Shaping a minibinder against ribosomal protein uL10

The target was uL10 from Pseudomonadota, a protein of the large ribosomal subunit. Its site was a mostly helical surface, where hydrophobic side chains lay among polar and charged ones. Structures and outcomes here were all computed, and none came from a binding measurement.

The target sequence was: MNREQKSSYVSSLKESLNNNEAMMIYHYHGLNVNQLDDLRNQMREAGALLKVTKNRITKIALKDTQHEEAISLFSGQTGVALSKDPITLAKTLVNFQKKNDMLKIVGGVMDSKVLAPEDVAKIATLPTLDEARAKIAAILQTPAQQLISILLAPGAKIANLAHAKSLKKD

The starting binder, 63 residues long, was: FLYYLIDDNIKRAERPSKRVKELAEEIKKKGPTEEGIEKFKKALRQLIKYIINALILLYILEQ

Folding the sequences together gives this model.
């Protein structure tokens, strides 16, 4: 690589890191072309950006940044997946690893914090933002049904229903 | 992490949600009492607290 190519790579990597919330780092050693294409397709469907890393240049680029602690993760045949949705990214990687055990999750970076492989697995168990919203809606639907049930019971004399109405003001 | 806090508040809402359901069924079967209604209101306040916390955290993440 010449100096211009190195500078372009560093600029591209920094831009990708700034535009995304999480970076997950994996080893692709032992994956065949079909498996790598499958990974790329699944990551594209999850909205993630894949990059094959130049380890030495990547380490130099990270040295002056908040991601300096991630330098140790870049050894061997590494690739990175970047996304604005760290939970979907982690879920996709973990699921792929379950089907293709040659892929090794090395770790990641999230909120300027270095993640161990077990941290990536924990993140994969968390609800996505859409799942969190769906869970909240389901939880709130139950109290609304219970309030209606109490109101429709003519033998029930409920002294104060005004508090229950505040549940519907989000 | 905000993602962990969101999950934690949703999980903590599960018990108050179950308690609200149980107390409402009790009120339906046995009729309201001042004690029964007060227990229902307490469980409901706790449920609202955790849900509002989760919603505020979701709002912060979307900024």
């Amino acid at each position: 690589m010449n100096r211009e190519q190195k500078s372009s790579y560093v600029s591209s990597l920094k831009e990708s890191l700034n535009n995304n919330e999480a970076m997950m780092i994996y080893h692709y050693h032992g994956l065949n072309v079909n498996q790598l294409d499958d990974l790329r397709n699944q990551m594209r469907e999850a909205g993630a950006l894949l990059k094959v890393t130049k380890n030495r240049i990547t380490k130099i680029a990270l040295k002056d940044t908040q991601h300096e602690e991630a330098i140790s993760l870049f050894s061997g045949q590494t690739g990175v997946a970047l996304s604005k949705d760290p939970i979907t990214l982690a879920k996709t990687l973990v699921n792929f690893q379950k089907k293709n055990d040659m892929l090794k999750i090395v770790g990641g970076v999230m909120d300027s914090k270095v993640l161990a492989p077990e941290d990536v697995a924990k993140i994969a168990t968390l609800p996505t933002l859409d799942e969190a919203r769906a869970k909240i809606a389901a939880i709130l639907q139950t109290p609304a049904q219970q309030l209606i049930s109490i109101l429709l019971a003519p033998g029930a004399k409920i002294a104060n229903l005004a508090h229950a109405k505040s549940l519907k003001k989000d | 992490f905000l993602y962990y806090l969101i999950d934690d508040n949703i999980k903590r809402a599960e018990r108050p949600s179950k308690r609200v359901k149980e107390l409402a069924e009790e009120i339906k079967k046995k009729g309201p009492t001042e004690e029964g209604i007060e227990k229902f209101k307490k469980a409901l306040r706790q449920l609202i607290k955790y849900i509002i916390n989760a919603l505020i955290l979701l709002y912060i993440l979307e900024q």

The binder set two helices against the site. On the first, Tyr3, Tyr4, Asp7 and Ile10 met a target patch that included Ile87, Leu126 and Ile136. On the second, Phe40, Leu47, Ile51 and Leu55 followed the target's hydrophobic residues from Ile150 back to Ile136. Each mutant was made from the best design so far, initially this one, and compared with it.

The first mutant, p.Lys28Glu/p.Glu62Val, had weaker predicted binding. The binder's Lys28 had hydrogen-bonded to target Ser149, and its Glu62 had formed a salt bridge with target Arg133. Valine cannot form that bridge, and glutamate reversed the lysine's charge. Either might have mattered, but the mutant could not be placed reliably on the target, so its contacts were unknown.

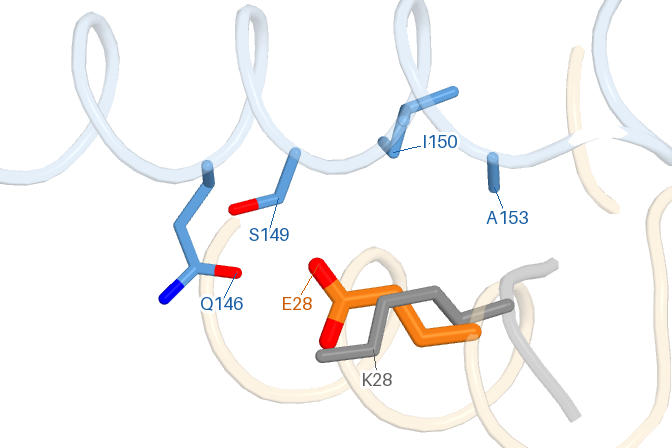
p.Lys28Glu is shown near Gln146, Ser149 and Ile150, with the old side chain gray, the new one orange and target residues blue. Here and below, any dashes link polar atoms that lie close in one sampled model; the description keeps to bonds found in a majority of the models.

With p.Val20Leu/p.Ala24Gln, predicted affinity fell sharply. Val20 had rested against target Pro143, and Ala24 against target Gln146. Both replacements were larger and might have held the first helix away from the surface, although no dependable model of the complex emerged to confirm this.

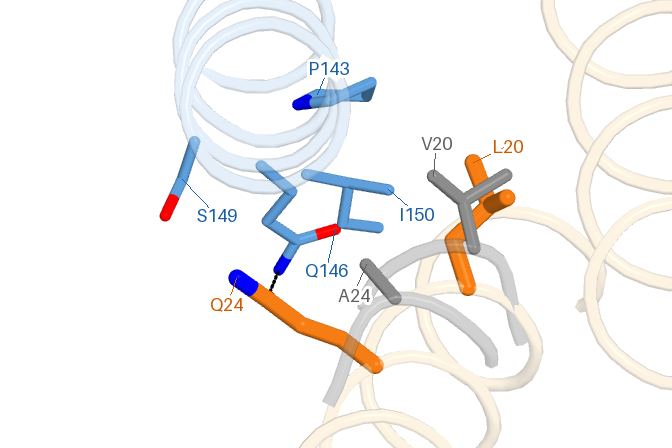
p.Val20Leu and p.Ala24Gln are shown by target Pro143, Gln146 and Ser149.

The pair p.Lys41Met/p.Leu47Tyr was predicted to impair binding severely. Lys41 had made no lasting contact, whereas Leu47 had lain against target Ile139 and Pro143. A bulky ring with a polar tip might have suited that hydrophobic spot poorly, but the binding mode was uncertain and the methionine could not be cleared.

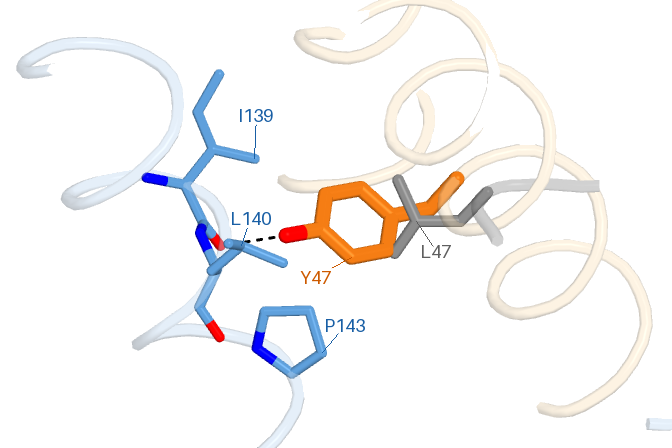
p.Leu47Tyr is shown beside target Ile139, Leu140 and Pro143.

For p.Tyr3Leu/p.Leu58Tyr, the modelled interaction got much weaker. Tyr3 had covered target Pro86, Ile87 and Leu129, while Leu58 had only grazed the target around Leu129 and Arg133. The mutant removed a broad ring from one position and added one at the other. With no trustworthy pose, lost packing could not be told from crowding.

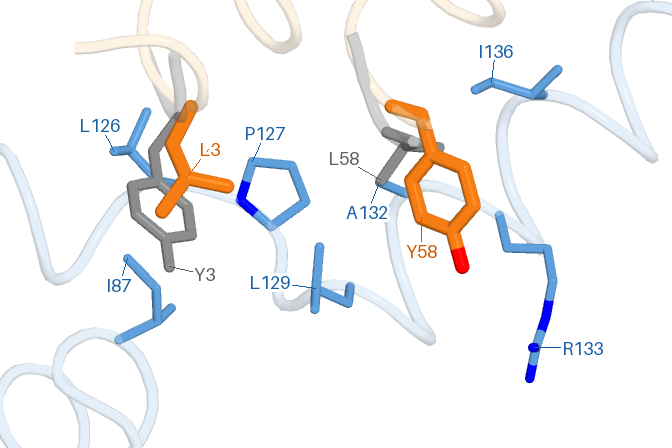
p.Tyr3Leu and p.Leu58Tyr are shown among target Ile87, Leu129, Arg133 and Ile136.

Next came p.Ala13Lys/p.Ile37Trp, whose predicted affinity was far lower. Ala13 had just brushed target Ile139, and Ile37 had had no consistent partner. The mutant found no clear position on the target, and those sparse earlier contacts did not explain the loss.

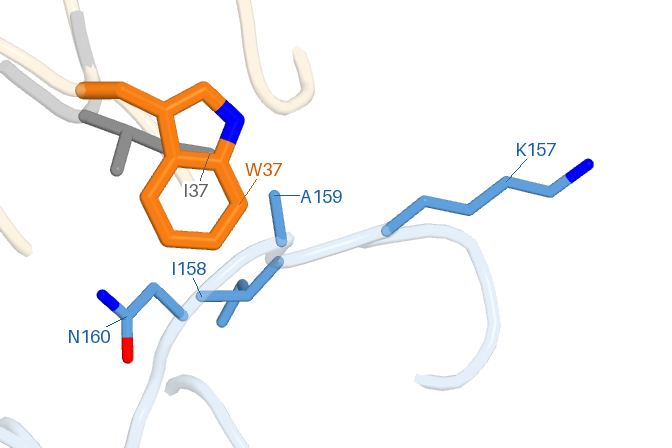
p.Ile37Trp, laid onto the earlier design's pose, is shown near target Lys157, Ile158 and Asn160.

Predicted binding of p.Tyr3Glu/p.Tyr4Phe was much weaker. Tyr4, which had leaned on target Leu126, lost only its hydroxyl, but Tyr3 gave way to a charge where it had faced hydrophobic residues. The glutamate seemed the likelier cause, an inference from chemistry alone since the modelled complex was unreliable.

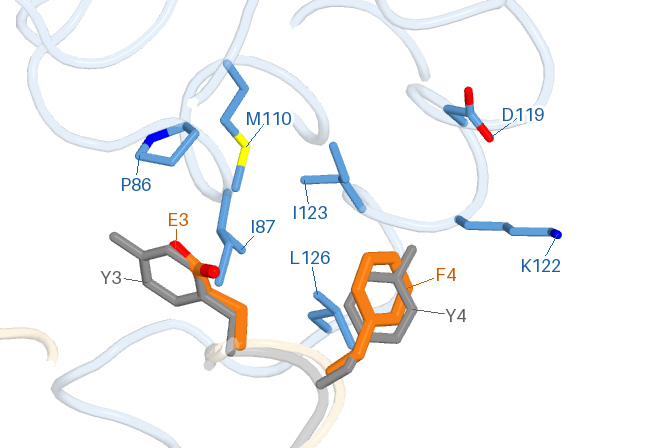
p.Tyr3Glu and p.Tyr4Phe are shown with target Pro86, Ile87, Ile123 and Leu126.

In p.Ala13Leu/p.Val20Arg, predicted affinity dropped steeply, and the placement was again uncertain. Two small side chains, near target Ile139 and Pro143 respectively, had become larger. Both leucine and arginine at position 20 had now accompanied losses, which suggested limited room there, though neither had been tried alone.

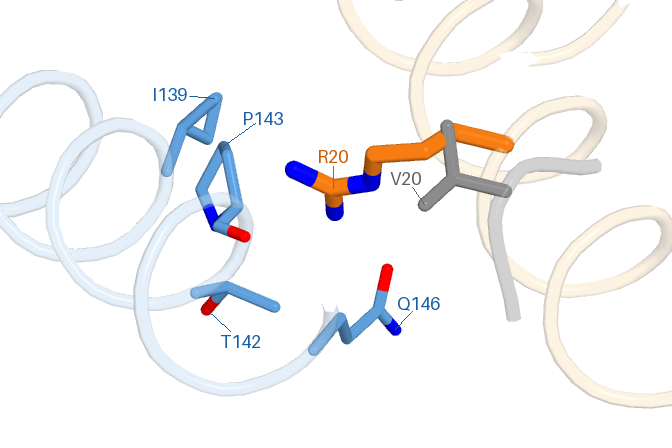
p.Val20Arg is shown near target Thr142, Pro143 and Gln146.

The mutant p.Ala13Ile/p.Leu47Phe was predicted to bind far more weakly and gave no credible pose. Both original residues had been next to target Ile139. Phenylalanine lacks tyrosine's hydroxyl, so if position 47 contributed to both losses, ring bulk was a better explanation than polarity. Enlarging Ala13 was an equally possible cause here.

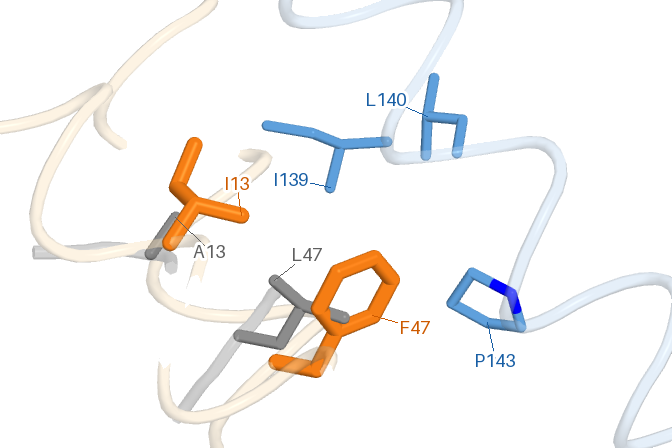
p.Ala13Ile and p.Leu47Phe are shown around target Ile139, Leu140 and Pro143.

With p.Tyr4Gln/p.Ile51Leu, the modelled interaction got weaker. Glutamine removed the ring that had met target Leu126, and leucine reshaped a side chain that had nestled among target Ile136, Ile139 and Leu140. No secure arrangement was found to show which mattered.

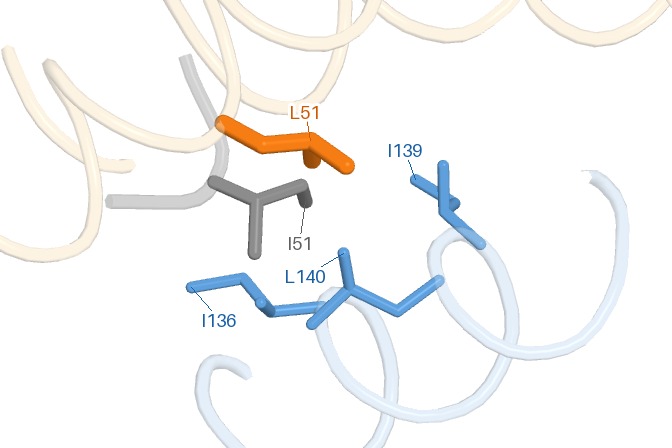
p.Ile51Leu is shown against target Ile136, Ile139 and Leu140.

For p.Leu47Ile/p.Leu58Ile, predicted affinity rose. Ile58 settled against target Leu129 and Arg133, which the leucine had only skimmed, while Ile47 touched target Ile139 and Pro143 more lightly than before. Elsewhere, binder Ala13 gained packing with target Ile139 and binder Leu44 with target Pro143, and binder Phe1 lost its packing with target Met110.

Isoleucine has leucine's size but branches closer to the backbone, so the pair might have let the helices seat differently. Neither mutation could take sole credit, and both were carried forward in the new best design so far.

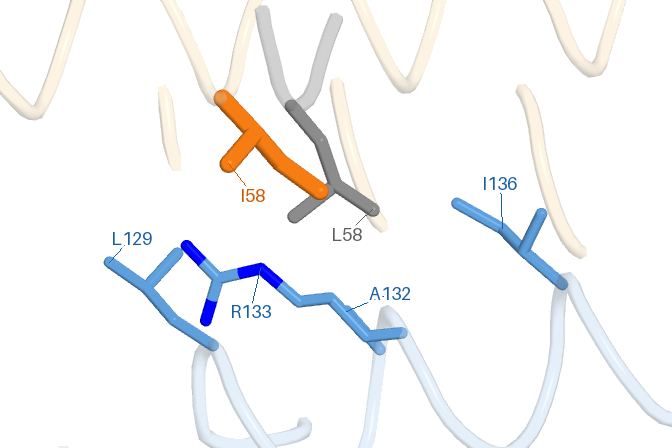
p.Leu58Ile is shown with target Leu129, Ala132, Arg133 and Ile136.

On that background, p.Asp7Met/p.Glu62Trp was predicted to impair binding greatly. Asp7 had sat against target Leu126 and Pro127, and Glu62 had touched target Leu129 while pairing with Arg133. Two acids became larger hydrophobic residues, ruling out the salt bridge. That loss or the added bulk might have been responsible, but the new contacts could not be established.

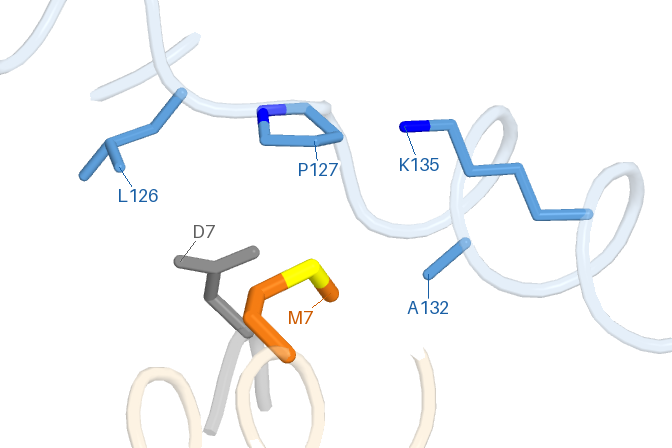
p.Asp7Met is shown near target Leu126, Pro127 and Lys135.

Predicted binding of p.Phe1Ser/p.Ile51Ser was much stronger. Position 1 stayed marginal, with phenylalanine brushing target Asp111 and serine brushing Met110 and Asp111. Ile51 had contacted target Ile136, Ile139 and Leu140, whereas Ser51 kept only Leu140. Other binder residues gained, however: Ser17 hydrogen-bonded to target Thr142, Lys21 reached target Gln146, and Ala54 met target Ile136.

A smaller residue at position 51 might have let the binder sit closer, trading local packing for contact along both helices. The share of position 1 remained unknown. Both serines were kept, making this the best design so far.

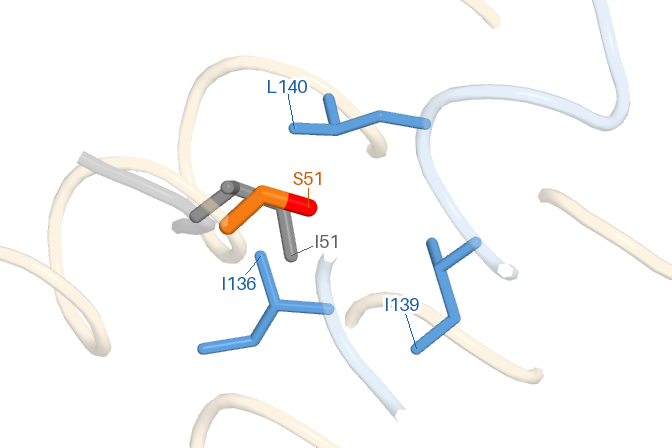
p.Ile51Ser is shown beside target Ile136, Ile139 and Leu140.

Adding p.Phe40Tyr/p.Leu55Glu lowered predicted affinity. Phe40 had packed against target Leu147, while Tyr40 instead hydrogen-bonded to the backbone of target Pro143. Glu55 still touched target Ile136, as leucine had, but brought a charge to a hydrophobic partner. The new hydrogen bond apparently did not repay the lost packing, the cost of shielding that charge from water, or both.

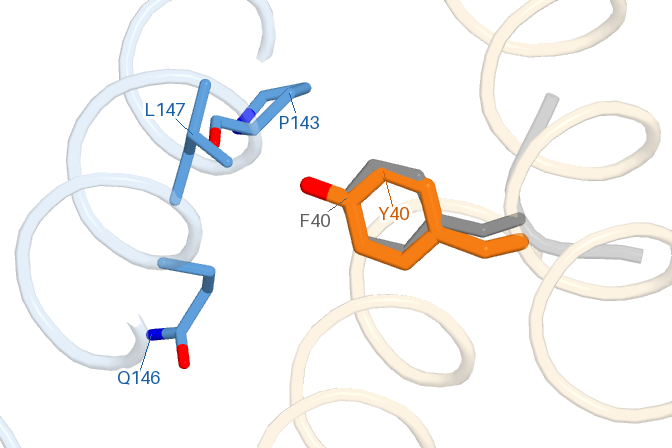
p.Phe40Tyr is shown with target Pro143, Gln146 and Leu147.

The modelled interaction got far weaker with p.Ala24Arg/p.Leu55Met. Methionine preserved the contact with target Ile136. Ala24 had fitted against target Gln146 and Ile150, whereas Arg24 lay along Gln146 and Ser149 and hydrogen-bonded to both. Meanwhile, binder Ser17, Val20 and Lys21 lost their contacts with target Thr142, Pro143 and Gln146, respectively. The long arginine might have propped the helix away, which would also fit the earlier glutamine result.

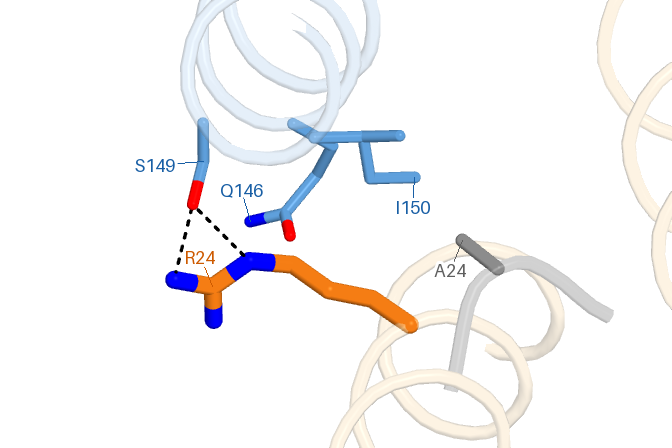
p.Ala24Arg is shown by target Gln146, Ser149 and Ile150.

With p.Tyr3Arg/p.Asp7Ile, predicted affinity was far lower. Ile7 retained the aspartate's partners, target Leu126 and Pro127. Arg3 kept target Pro86 and Ile87 but no longer reached Leu129. Binder Glu14 gained a salt bridge to target Lys135, and binder Pro32 lost target Leu161. Three different replacements of Tyr3 had now accompanied large losses, suggesting that its ring mattered, though each came with another mutation.

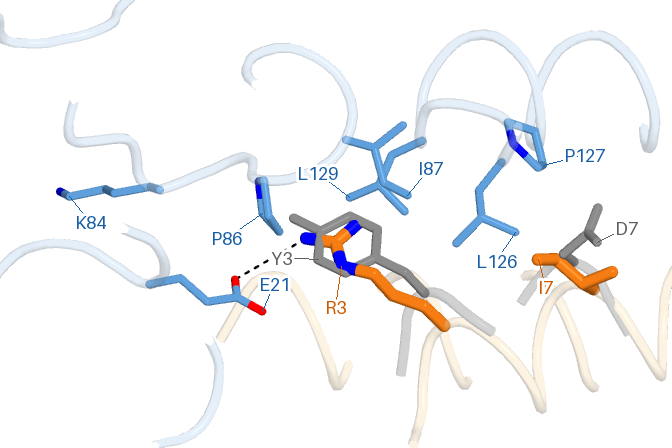
p.Tyr3Arg and p.Asp7Ile are shown with target Pro86, Ile87, Leu126, Pro127 and Leu129.

The combination p.Ile6Arg/p.Ile10Phe made predicted binding much weaker. Ile6 had lightly touched target Leu129 and Ala132, and Ile10 had fitted among target Ala132, Lys135 and Ile136. A long charged chain and a rigid ring might have overfilled this region, but the complex was too uncertain to tell.

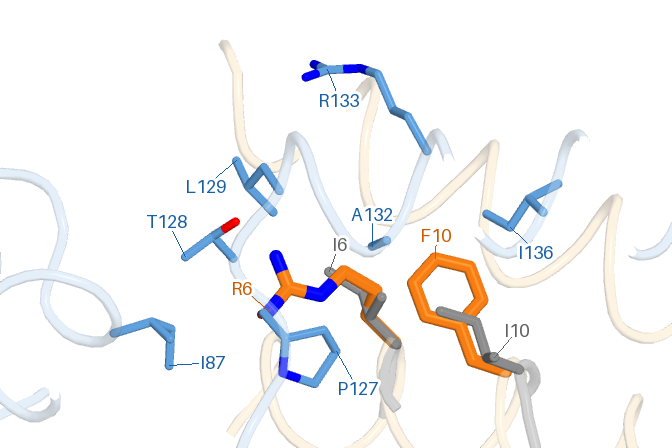
p.Ile6Arg and p.Ile10Phe, laid onto the earlier design's pose, are shown near target Leu129, Ala132 and Ile136.

For p.Ser1Phe/p.Ser51Gln, predicted affinity fell a long way, and no convincing pose remained. The mutant restored phenylalanine near target Met110 and Asp111 and lengthened the side chain facing target Leu140. Since glutamine is also polar, the result fitted the idea that serine's small size was what counted at position 51. Both positions had again changed together, however, so their effects stayed entangled.

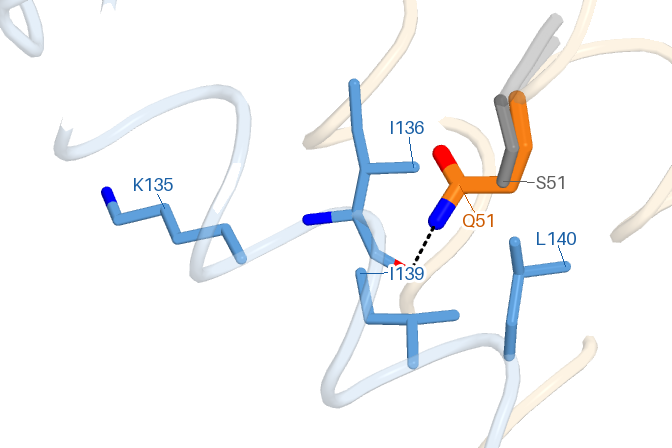
p.Ser51Gln is shown near target Ile136, Ile139 and Leu140.

The mutant p.Ser17Ala/p.Lys21Arg left predicted binding about the same. Arg21 lay against target Thr142 and Gln146, just as lysine had. Ala17 gave up the hydrogen bond to target Thr142, and binder Val20 lost its packing with target Pro143. That bond therefore seemed dispensable, unless the arginine compensated. Neither mutation was carried forward.

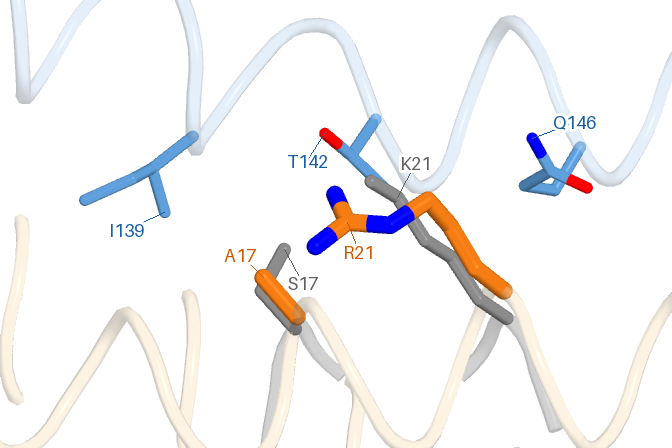
p.Ser17Ala and p.Lys21Arg are shown with target Ile139, Thr142 and Gln146.

The best design overall was p.Phe1Ser/p.Leu47Ile/p.Ile51Ser/p.Leu58Ile. Its predicted binding was much stronger than that of the start, and its interface was modelled with confidence.

Its sequence was: SLYYLIDDNIKRAERPSKRVKELAEEIKKKGPTEEGIEKFKKALRQIIKYSINALILIYILEQ

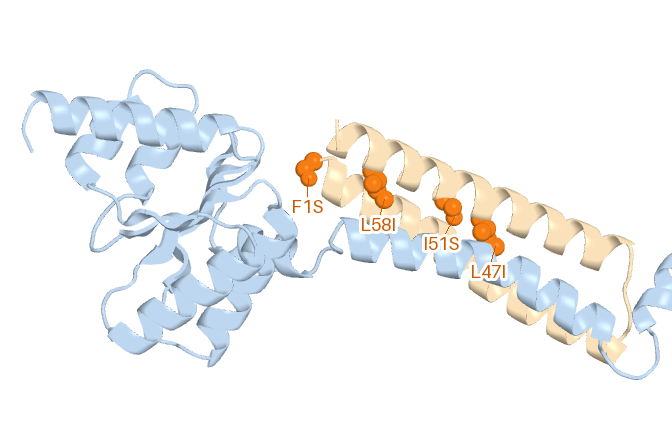
The whole final complex is shown with the target pale blue, the binder pale orange and side chains that differ from the start as orange spheres.

Because mutations always came in pairs, the preferences at single positions remained inferences. On the binder's first helix, the predictions favored Tyr3 over target Pro86, Ile87 and Leu129, Tyr4 by target Leu126, Asp7 by target Pro127, and Ile10 against target Ala132 and Ile136. They also favored compact residues at 13, 20 and 24, facing the target stretch from Ile139 to Ile150, and keeping Lys28 near target Ser149.

On the second helix, they favored hydrophobic Phe40 against target Leu147 and Leu55 against target Ile136, isoleucines at 47 and 58, and Glu62 paired with target Arg133. A small serine at 51, facing target Leu140, was favored together with serine at position 1.

The changes to avoid, by these predictions, were rings at 10, 47 or 58, longer side chains at 13, 20, 24 or 51, and replacement of Tyr3 or Glu62. Extra hydrogen bonds or salt bridges did not make up for lost fit. In the models, this target favored side chains compact enough to let both binder helices lie along its hydrophobic surface.